The target is the transcription antitermination protein NusB from Gammaproteobacteria.

Target sequence: MQKPVPNAPRAPRQQANTPASRHKARRFAMQGVYEWQLSGNDPFEIEARYRVENAMHKVDLAYFHELLQQTTRRALELDAVYEPFLDRKIDQLNPVERSILRIGCYELVHHIEIPYPIVLDEAIELAKDFGATDSFKYINSILDEVAKKVRQTERNARKS

Starting minibinder sequence: MTDFQFEKLRFYALQAAGDPEAFEELERLVREYRRAVDAGGGDVDPEIAERLLRRAERVVRRLAR

Structure prediction before any mutation:
């Protein structure tokens, strides 16, 4: 009597995947990637702590998990994507900007179903909320150059 | 607004994790903010919240130098 019946109804989701829930997922993922950059702690342990310490009922938890785990796993790949467009050595990049660029590049390369203007807008919002006063301009410039390279077809279709 | 301000204050403390004195100062500000929210019944005087965030930001800016 303790096994679930085959084909039992799934529990209802509390929240649909919405732009707001994905925005919150990106926000926590940026903070988690920043913490990982600083500490080197296991991203799985960082994620578990964030879920306990924060109100997460309005967050797209699956996307938060994906962004944090995949961005940290692919960090060197993602650095290679944006590094050609930096105006300074990658060692000198502000760590908040690095976290934002890593997530933005992950979405540009690995989530082609997300329109690149959305990726850029979300990264700009993170930079405005957590970065230095003008970081959003620098982030926008770099990610726009990345999009020219990795989203050529979409970008050409959007030009008037 | 209160949830996002608290989130930012905690992120400032994270930025100071490599400096024990700055980290402790920022953690004290986090606790002060939480007490202010509790004293206000889940709401916080916007001037208090702004002052705490400005103090936290100054600590972090000092470390960036």
């Amino acid at each position: 009597m303790q096994k679930p019946v085959p084909n039992a109804p799934r529990a209802p989701r509390q929240q649909a995947n919405t732009p707001a829930s994905r925005h919150k997922a990106r926000r926590f993922a940026m903070q988690g990637v920043y913490e990982w950059q600083l500490s080197g702690n296991d991203p799985f342990e960082i994620e578990a702590r964030y879920r306990v310490e924060n109100a997460m009922h309005k967050v797209d938890l699956a996307y938060f998990h994906e962004l944090l785990q995949q961005t940290t796993r692919r960090a060197l790949e993602l650095d290679a994507v944006y590094e050609p467009f930096l105006d300074r050595k990658i060692d000198q990049l502000n760590p908040v900007e690095r976290s934002i660029l890593r997530i933005g590049c992950y979405e540009l390369v690995h989530h082609i179903e997300i329109p690149y203007p959305i990726v850029l807008d979300e990264a700009i919002e993170l930079a405005k909320d957590f970065g230095a006063t003008d970081s959003f301009k620098y982030i926008n410039s770099i990610l726009d150059e990345v999009a020219k390279k990795v989203r050529q077809t979409e970008r050409n279709a959007r030009k008037s | 607004m209160t949830d996002f301000q608290f989130e930012k204050l905690r992120f400032y403390a994270l930025q100071a994790a490599g400096d024990p004195e700055a980290f402790e100062e920022l953690e004290r500000l986090v606790r002060e903010y939480r007490r202010a929210v509790d004293a206000g019944g889940g709401d916080v005087d916007p001037e208090i919240a702004e002052r705490l965030l400005r103090r936290a930001e100054r600590v972090v800016r000092r470390l960036a130098r």

All structures and binding effects described here are computed, not measured.

The first mutant carries E7L. In the starting design, which serves as the template, E7 on binder helix 1 forms a salt bridge with target R27, hydrogen-bonds to Q31 and rests against F28. The verdict on E7L is that it is predicted to bind far worse. No reliable bound arrangement emerges. Leucine can supply neither the charge nor the hydrogen bond, which probably accounts for the loss.

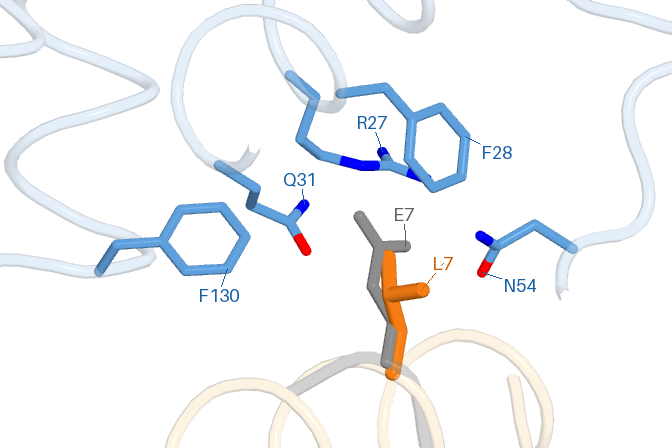
E7L overlaid on the template's pose, with the old side chain in gray, the new one in orange and target residues, including R27, F28 and Q31, in blue. Here and below, any dashes link polar atoms that lie close in one sampled model; only those that persist from model to model count as bonds in the text.

R10K alters a helix 1 arginine that lies against target E53 and forms a salt bridge with it. R10K against NusB: favorable, by prediction. The lysine keeps the positive charge but only grazes target E53 and N54, so the contacts do not explain the gain. This mutant becomes the template.

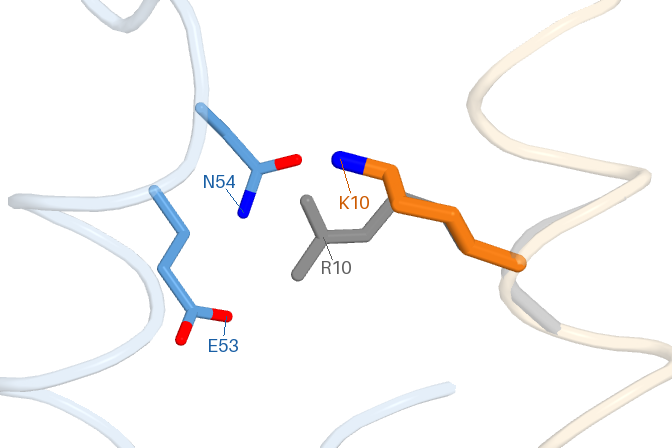
R10K beside target E53 and N54.

Q15A shortens a helix 1 glutamine that leans on target Y34. On this prediction, Q15A would make binding much weaker. The binder has no dependable placement, plausibly because a methyl group cannot cover the tyrosine ring as glutamine does. Q15 stays.

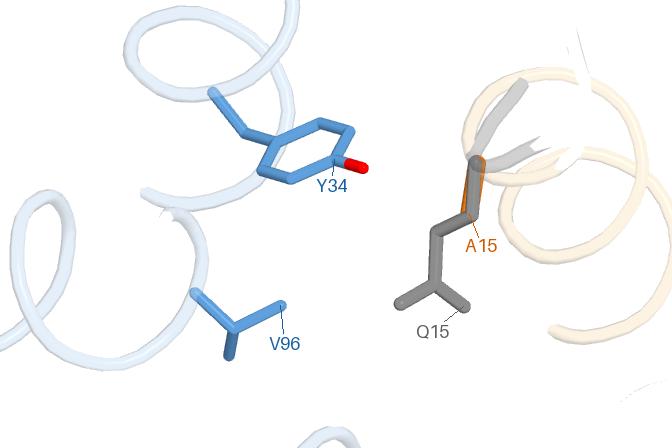
Q15A with target Y34 and V96.

F4Y adds a hydroxyl to the helix 1 phenylalanine that sits against target R27, D129 and F130. The predicted outcome is a large loss of affinity. The complex is poorly defined, and the substitution is dropped. The hydroxyl may crowd the site, or shed its water without finding a partner.

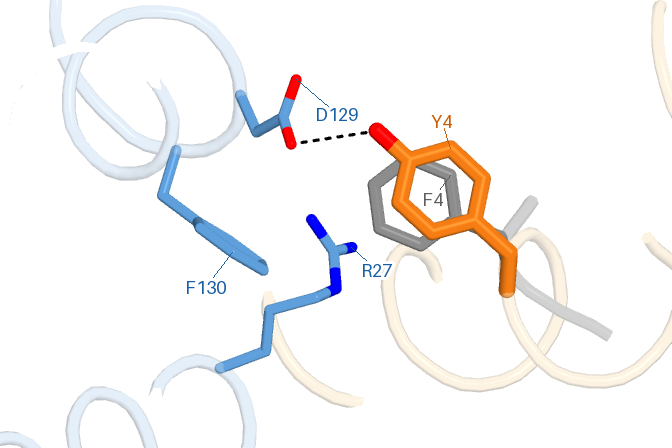
F4Y among target R27, D129 and F130.

E7D removes a methylene from the glutamate that touches target R27, F28 and Q31, pairing with the arginine and hydrogen-bonding to the glutamine. Set against the template, the mutant is expected to bind far more weakly. It finds no convincing position. Taken with E7L, this suggests that the site needs both a carboxylate and the reach to deliver it.

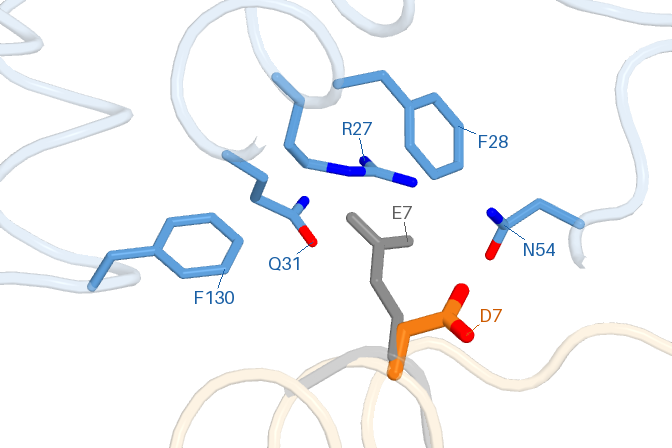
E7D overlaid on the template's pose, near target R27, F28 and Q31.

Q15E turns the amide lying on target Y34 into an acid of nearly the same shape. Placed in the template, Q15E seems strongly unfavorable to modelled binding. No trustworthy contacts can be assigned. With size conserved, the likely cost is a negative charge held against an aromatic ring.

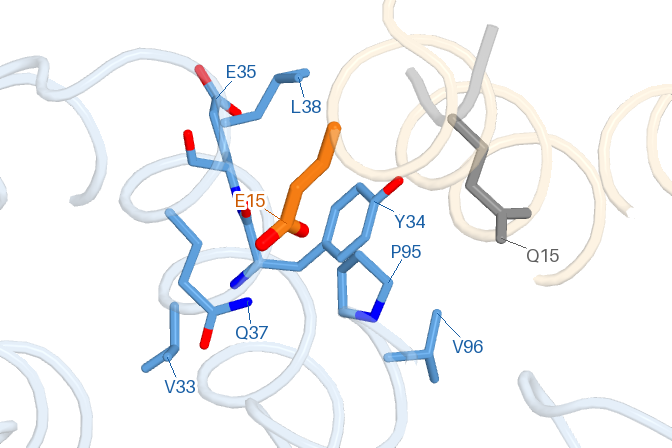
Q15E overlaid on the template's pose, near target Y34, E35 and V96.

F4Q+E7A changes both the ring that meets target R27, D129 and F130 and the glutamate that engages R27, F28 and Q31. The upshot is that this mutant is predicted to bind far worse. Its docking is uncertain. It gives up hydrophobic surface and a salt bridge at once, and their shares of the loss cannot be separated.

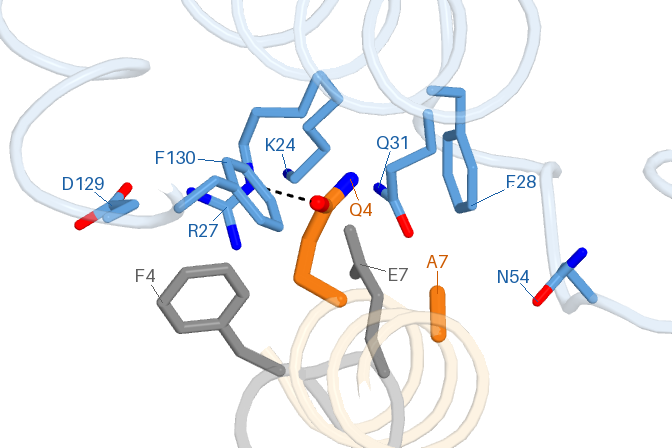
F4Q+E7A with target R27, F28, Q31, D129 and F130.

L14F enlarges a helix 1 leucine nestled against target Y34, E35 and L38. L14F against NusB: highly unfavorable, as computed. No well-defined complex results. A broad, rigid ring probably fits poorly in a space that accommodates branched leucine.

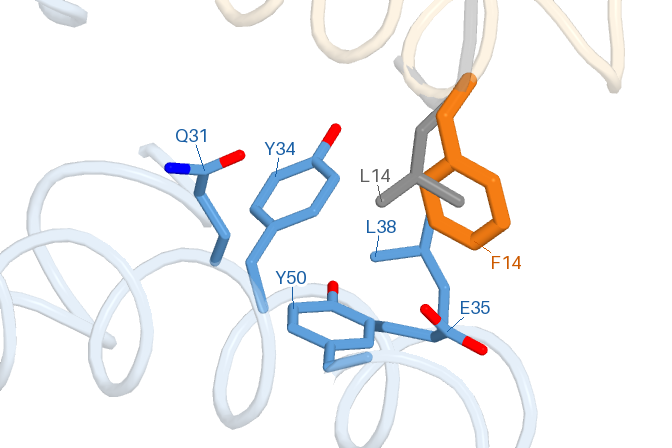
L14F beside target Y34, E35 and L38.

L14R puts a long cationic side chain in place of the same leucine, next to target Y34, E35 and L38. By this prediction, binding would be much weaker. The binder's position is unresolved, despite the nearby acid of target E35. Both substitutions at position 14 point to a need for a compact aliphatic group, and L14 is retained.

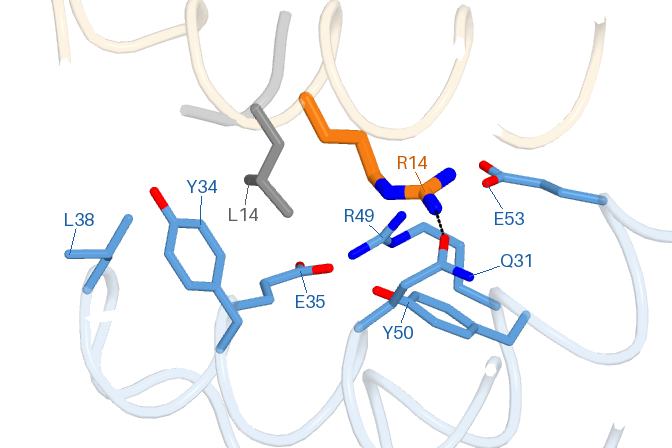
L14R with target Y34, E35, L38 and E53.

F4Q+K8E replaces F4, which contacts target R27, D129 and F130, and reverses the charge of K8, a helix 1 lysine that hydrogen-bonds to the backbone of target D129 and touches F130. For this pair, the predicted outcome is a steep fall in affinity. The new contacts cannot be read reliably. E8 may repel D129 and Q4 offers less nonpolar surface, but neither effect is isolated.

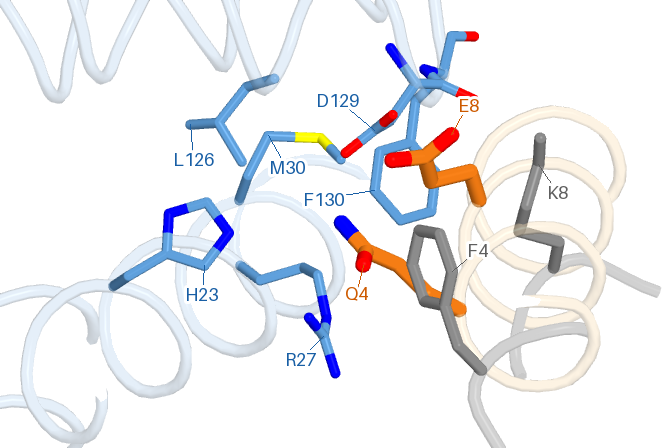
F4Q+K8E overlaid on the template's pose, near target R27, D129 and F130.

V59I adds a carbon to a helix 3 valine that has no persistent contact with NusB. Compared with the template, the mutant is predicted to bind more tightly. Isoleucine makes no lasting contact either, so the interface offers no explanation, although better packing within the binder is conceivable. V59I joins R10K in the template.

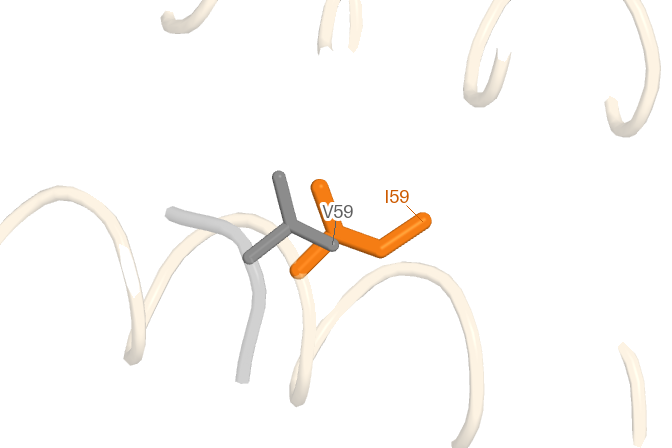
V59I, with no target residue close enough to be drawn.

Q15D makes the side chain on target Y34 both shorter and acidic. In the template, it appears very unfavorable to predicted binding. The mutant lacks a credible binding mode, perhaps combining the lost reach of Q15A with the unwelcome charge of Q15E.

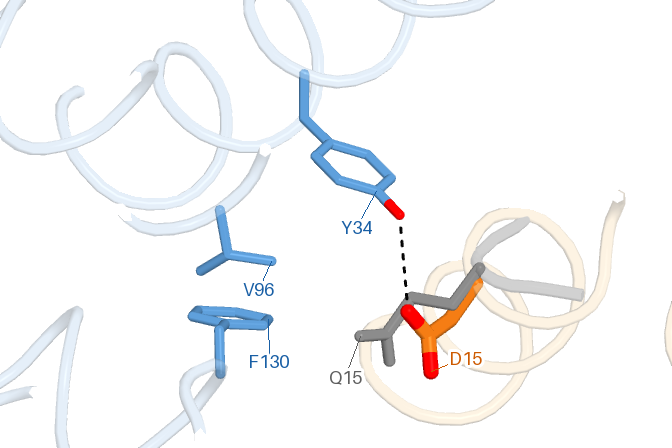
Q15D near target Y34, V96 and F130.

Q15N keeps the neutral amide of the glutamine resting on target Y34 but draws it closer to the backbone. Here the finding is that the mutant is expected to bind far worse. Its placement is doubtful. An amide alone appears insufficient, and the full length of glutamine is probably needed to lie along the ring.

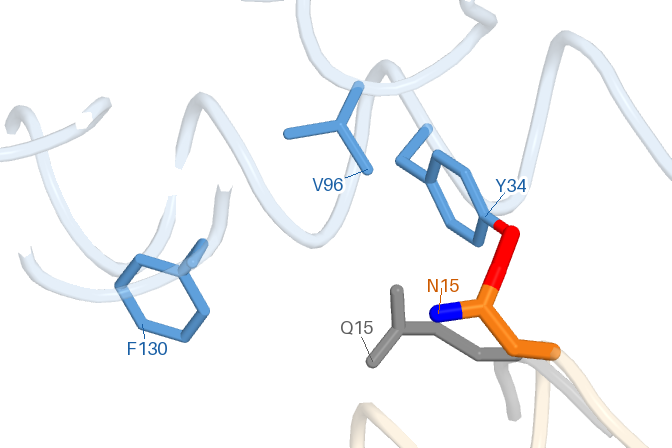
Q15N near target Y34, V96 and F130.

T2Q+F4L changes a helix 1 threonine with no regular target contact, together with the phenylalanine on target R27, D129 and F130. T2Q+F4L against NusB: favorable in the prediction. L4 meets the same target residues, while Q2 stays uninvolved. Binder E7 loses its close packing against target R27 and Q31 but keeps its polar links to them. Position 4 evidently need not be aromatic, and leucine may fit more easily, though the gain cannot be assigned to either substitution alone. Both enter the template.

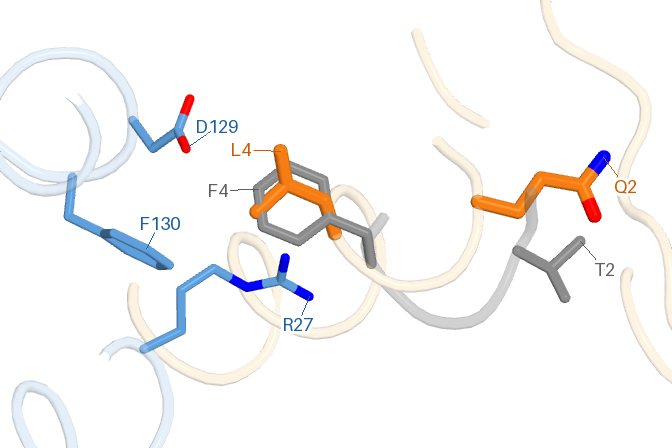
T2Q+F4L with target R27, D129 and F130.

L14R+R34K replaces the leucine on target Y34, E35 and L38, along with binder R34 on helix 2, which only brushes target E53. On this prediction, the pair would weaken binding greatly. No clear interface remains. L14R had a similar effect alone, making it the likelier cause, and R34K does not rescue it.

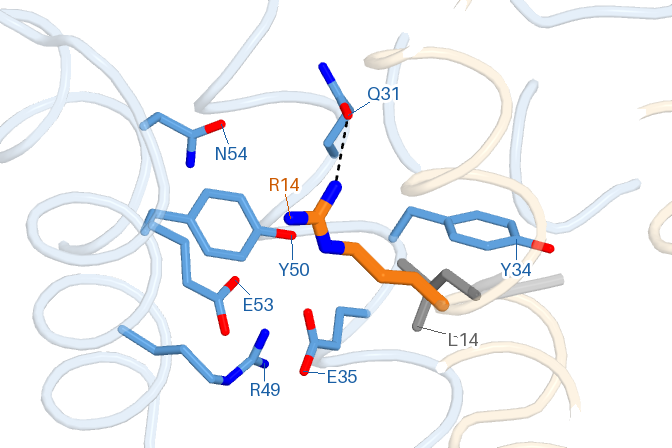
The L14R substitution near target Y34, E35 and E53.

Y12A+L26A trims large side chains on binder helices 1 and 2, neither in sustained contact with NusB. The predicted outcome is a gain of affinity. The alanines also stay clear of the target, and binder K8 ceases to lie against target F130. These contacts do not account for the improvement, which might reflect a shift in how the binder's helices sit together. The template takes on both substitutions.

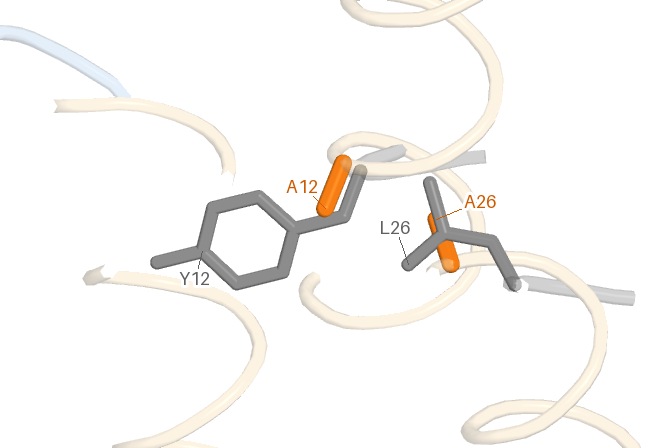
Y12A+L26A, with no target residue near enough to be shown.

L4Y+Q15M places a phenol where leucine meets target R27, D129 and F130, and a thioether where glutamine meets target Y34. Relative to the template, this mutant is computed to bind much more weakly. Its bound geometry is unreliable. Tyrosine at position 4 was already disfavored alone and may suffice to explain the result, so methionine at 15 cannot be judged separately.

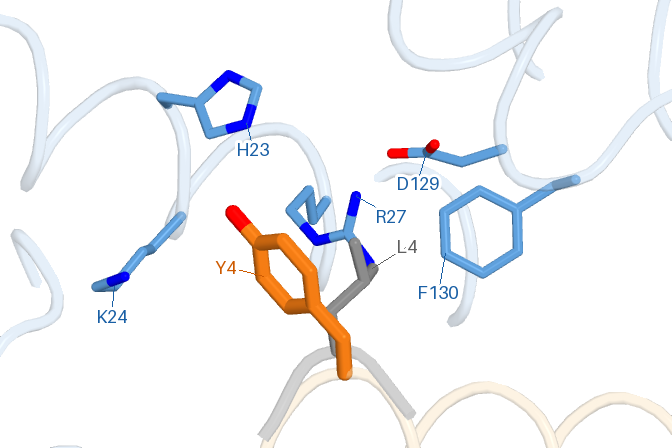
The L4Y substitution beside target R27, D129 and F130.

L4W+K8H alters the leucine on target R27, D129 and F130 and the lysine that now lies against D129 in a salt bridge. Introduced into the template, the pair seems severely unfavorable to predicted binding. No secure placement is found. Tryptophan may be too bulky, and histidine, short and mostly uncharged, is unlikely to sustain the salt bridge. Either could be responsible, and neither is kept.

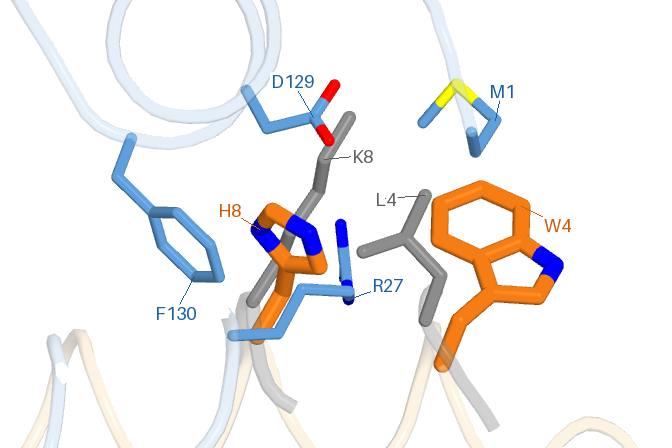
L4W+K8H with target R27, D129 and F130.

The best design is therefore T2Q+F4L+R10K+Y12A+L26A+V59I. It is predicted to bind far better than the starting design, with a confidently modelled interface.

Final sequence: MQDLQFEKLKFAALQAAGDPEAFEEAERLVREYRRAVDAGGGDVDPEIAERLLRRAERIVRRLAR

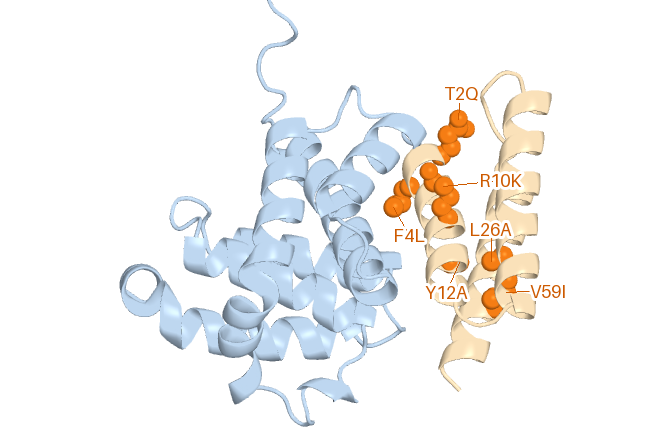
The whole final complex, with NusB in pale blue, the binder in pale orange and the side chains that differ from the start as orange spheres.

The predictions favor a binder that presents one face of helix 1 to NusB. At its center, F11 lies against target M30, Q31, Y34, V96 and F130. It is never substituted, so the case for an aromatic ring there rests on contacts alone. Position 4 suits a hydrophobic side chain of moderate size, leucine or phenylalanine, against target R27, D129 and F130. Position 14 favors leucine against target Y34, E35 and L38.

The polar positions appear to depend on length as well as chemistry. Position 7 favors glutamate, which reaches target R27 and Q31, and position 15 favors neutral, full-length glutamine on target Y34. In the final model, binder K8 pairs with target D129, and K10, preferred over arginine, hydrogen-bonds to target N54.

The predictions argue against tyrosine at 4, leucine or aspartate at 7, phenylalanine or arginine at 14, and shorter or acidic residues at 15. Glutamine or tryptophan at 4, alanine at 7, methionine at 15 and replacements of K8 are suspect only from double mutants. Because V59I and Y12A+L26A improve predicted binding without steadily touching NusB, positions outside the interface are worth varying while the character of this face is preserved.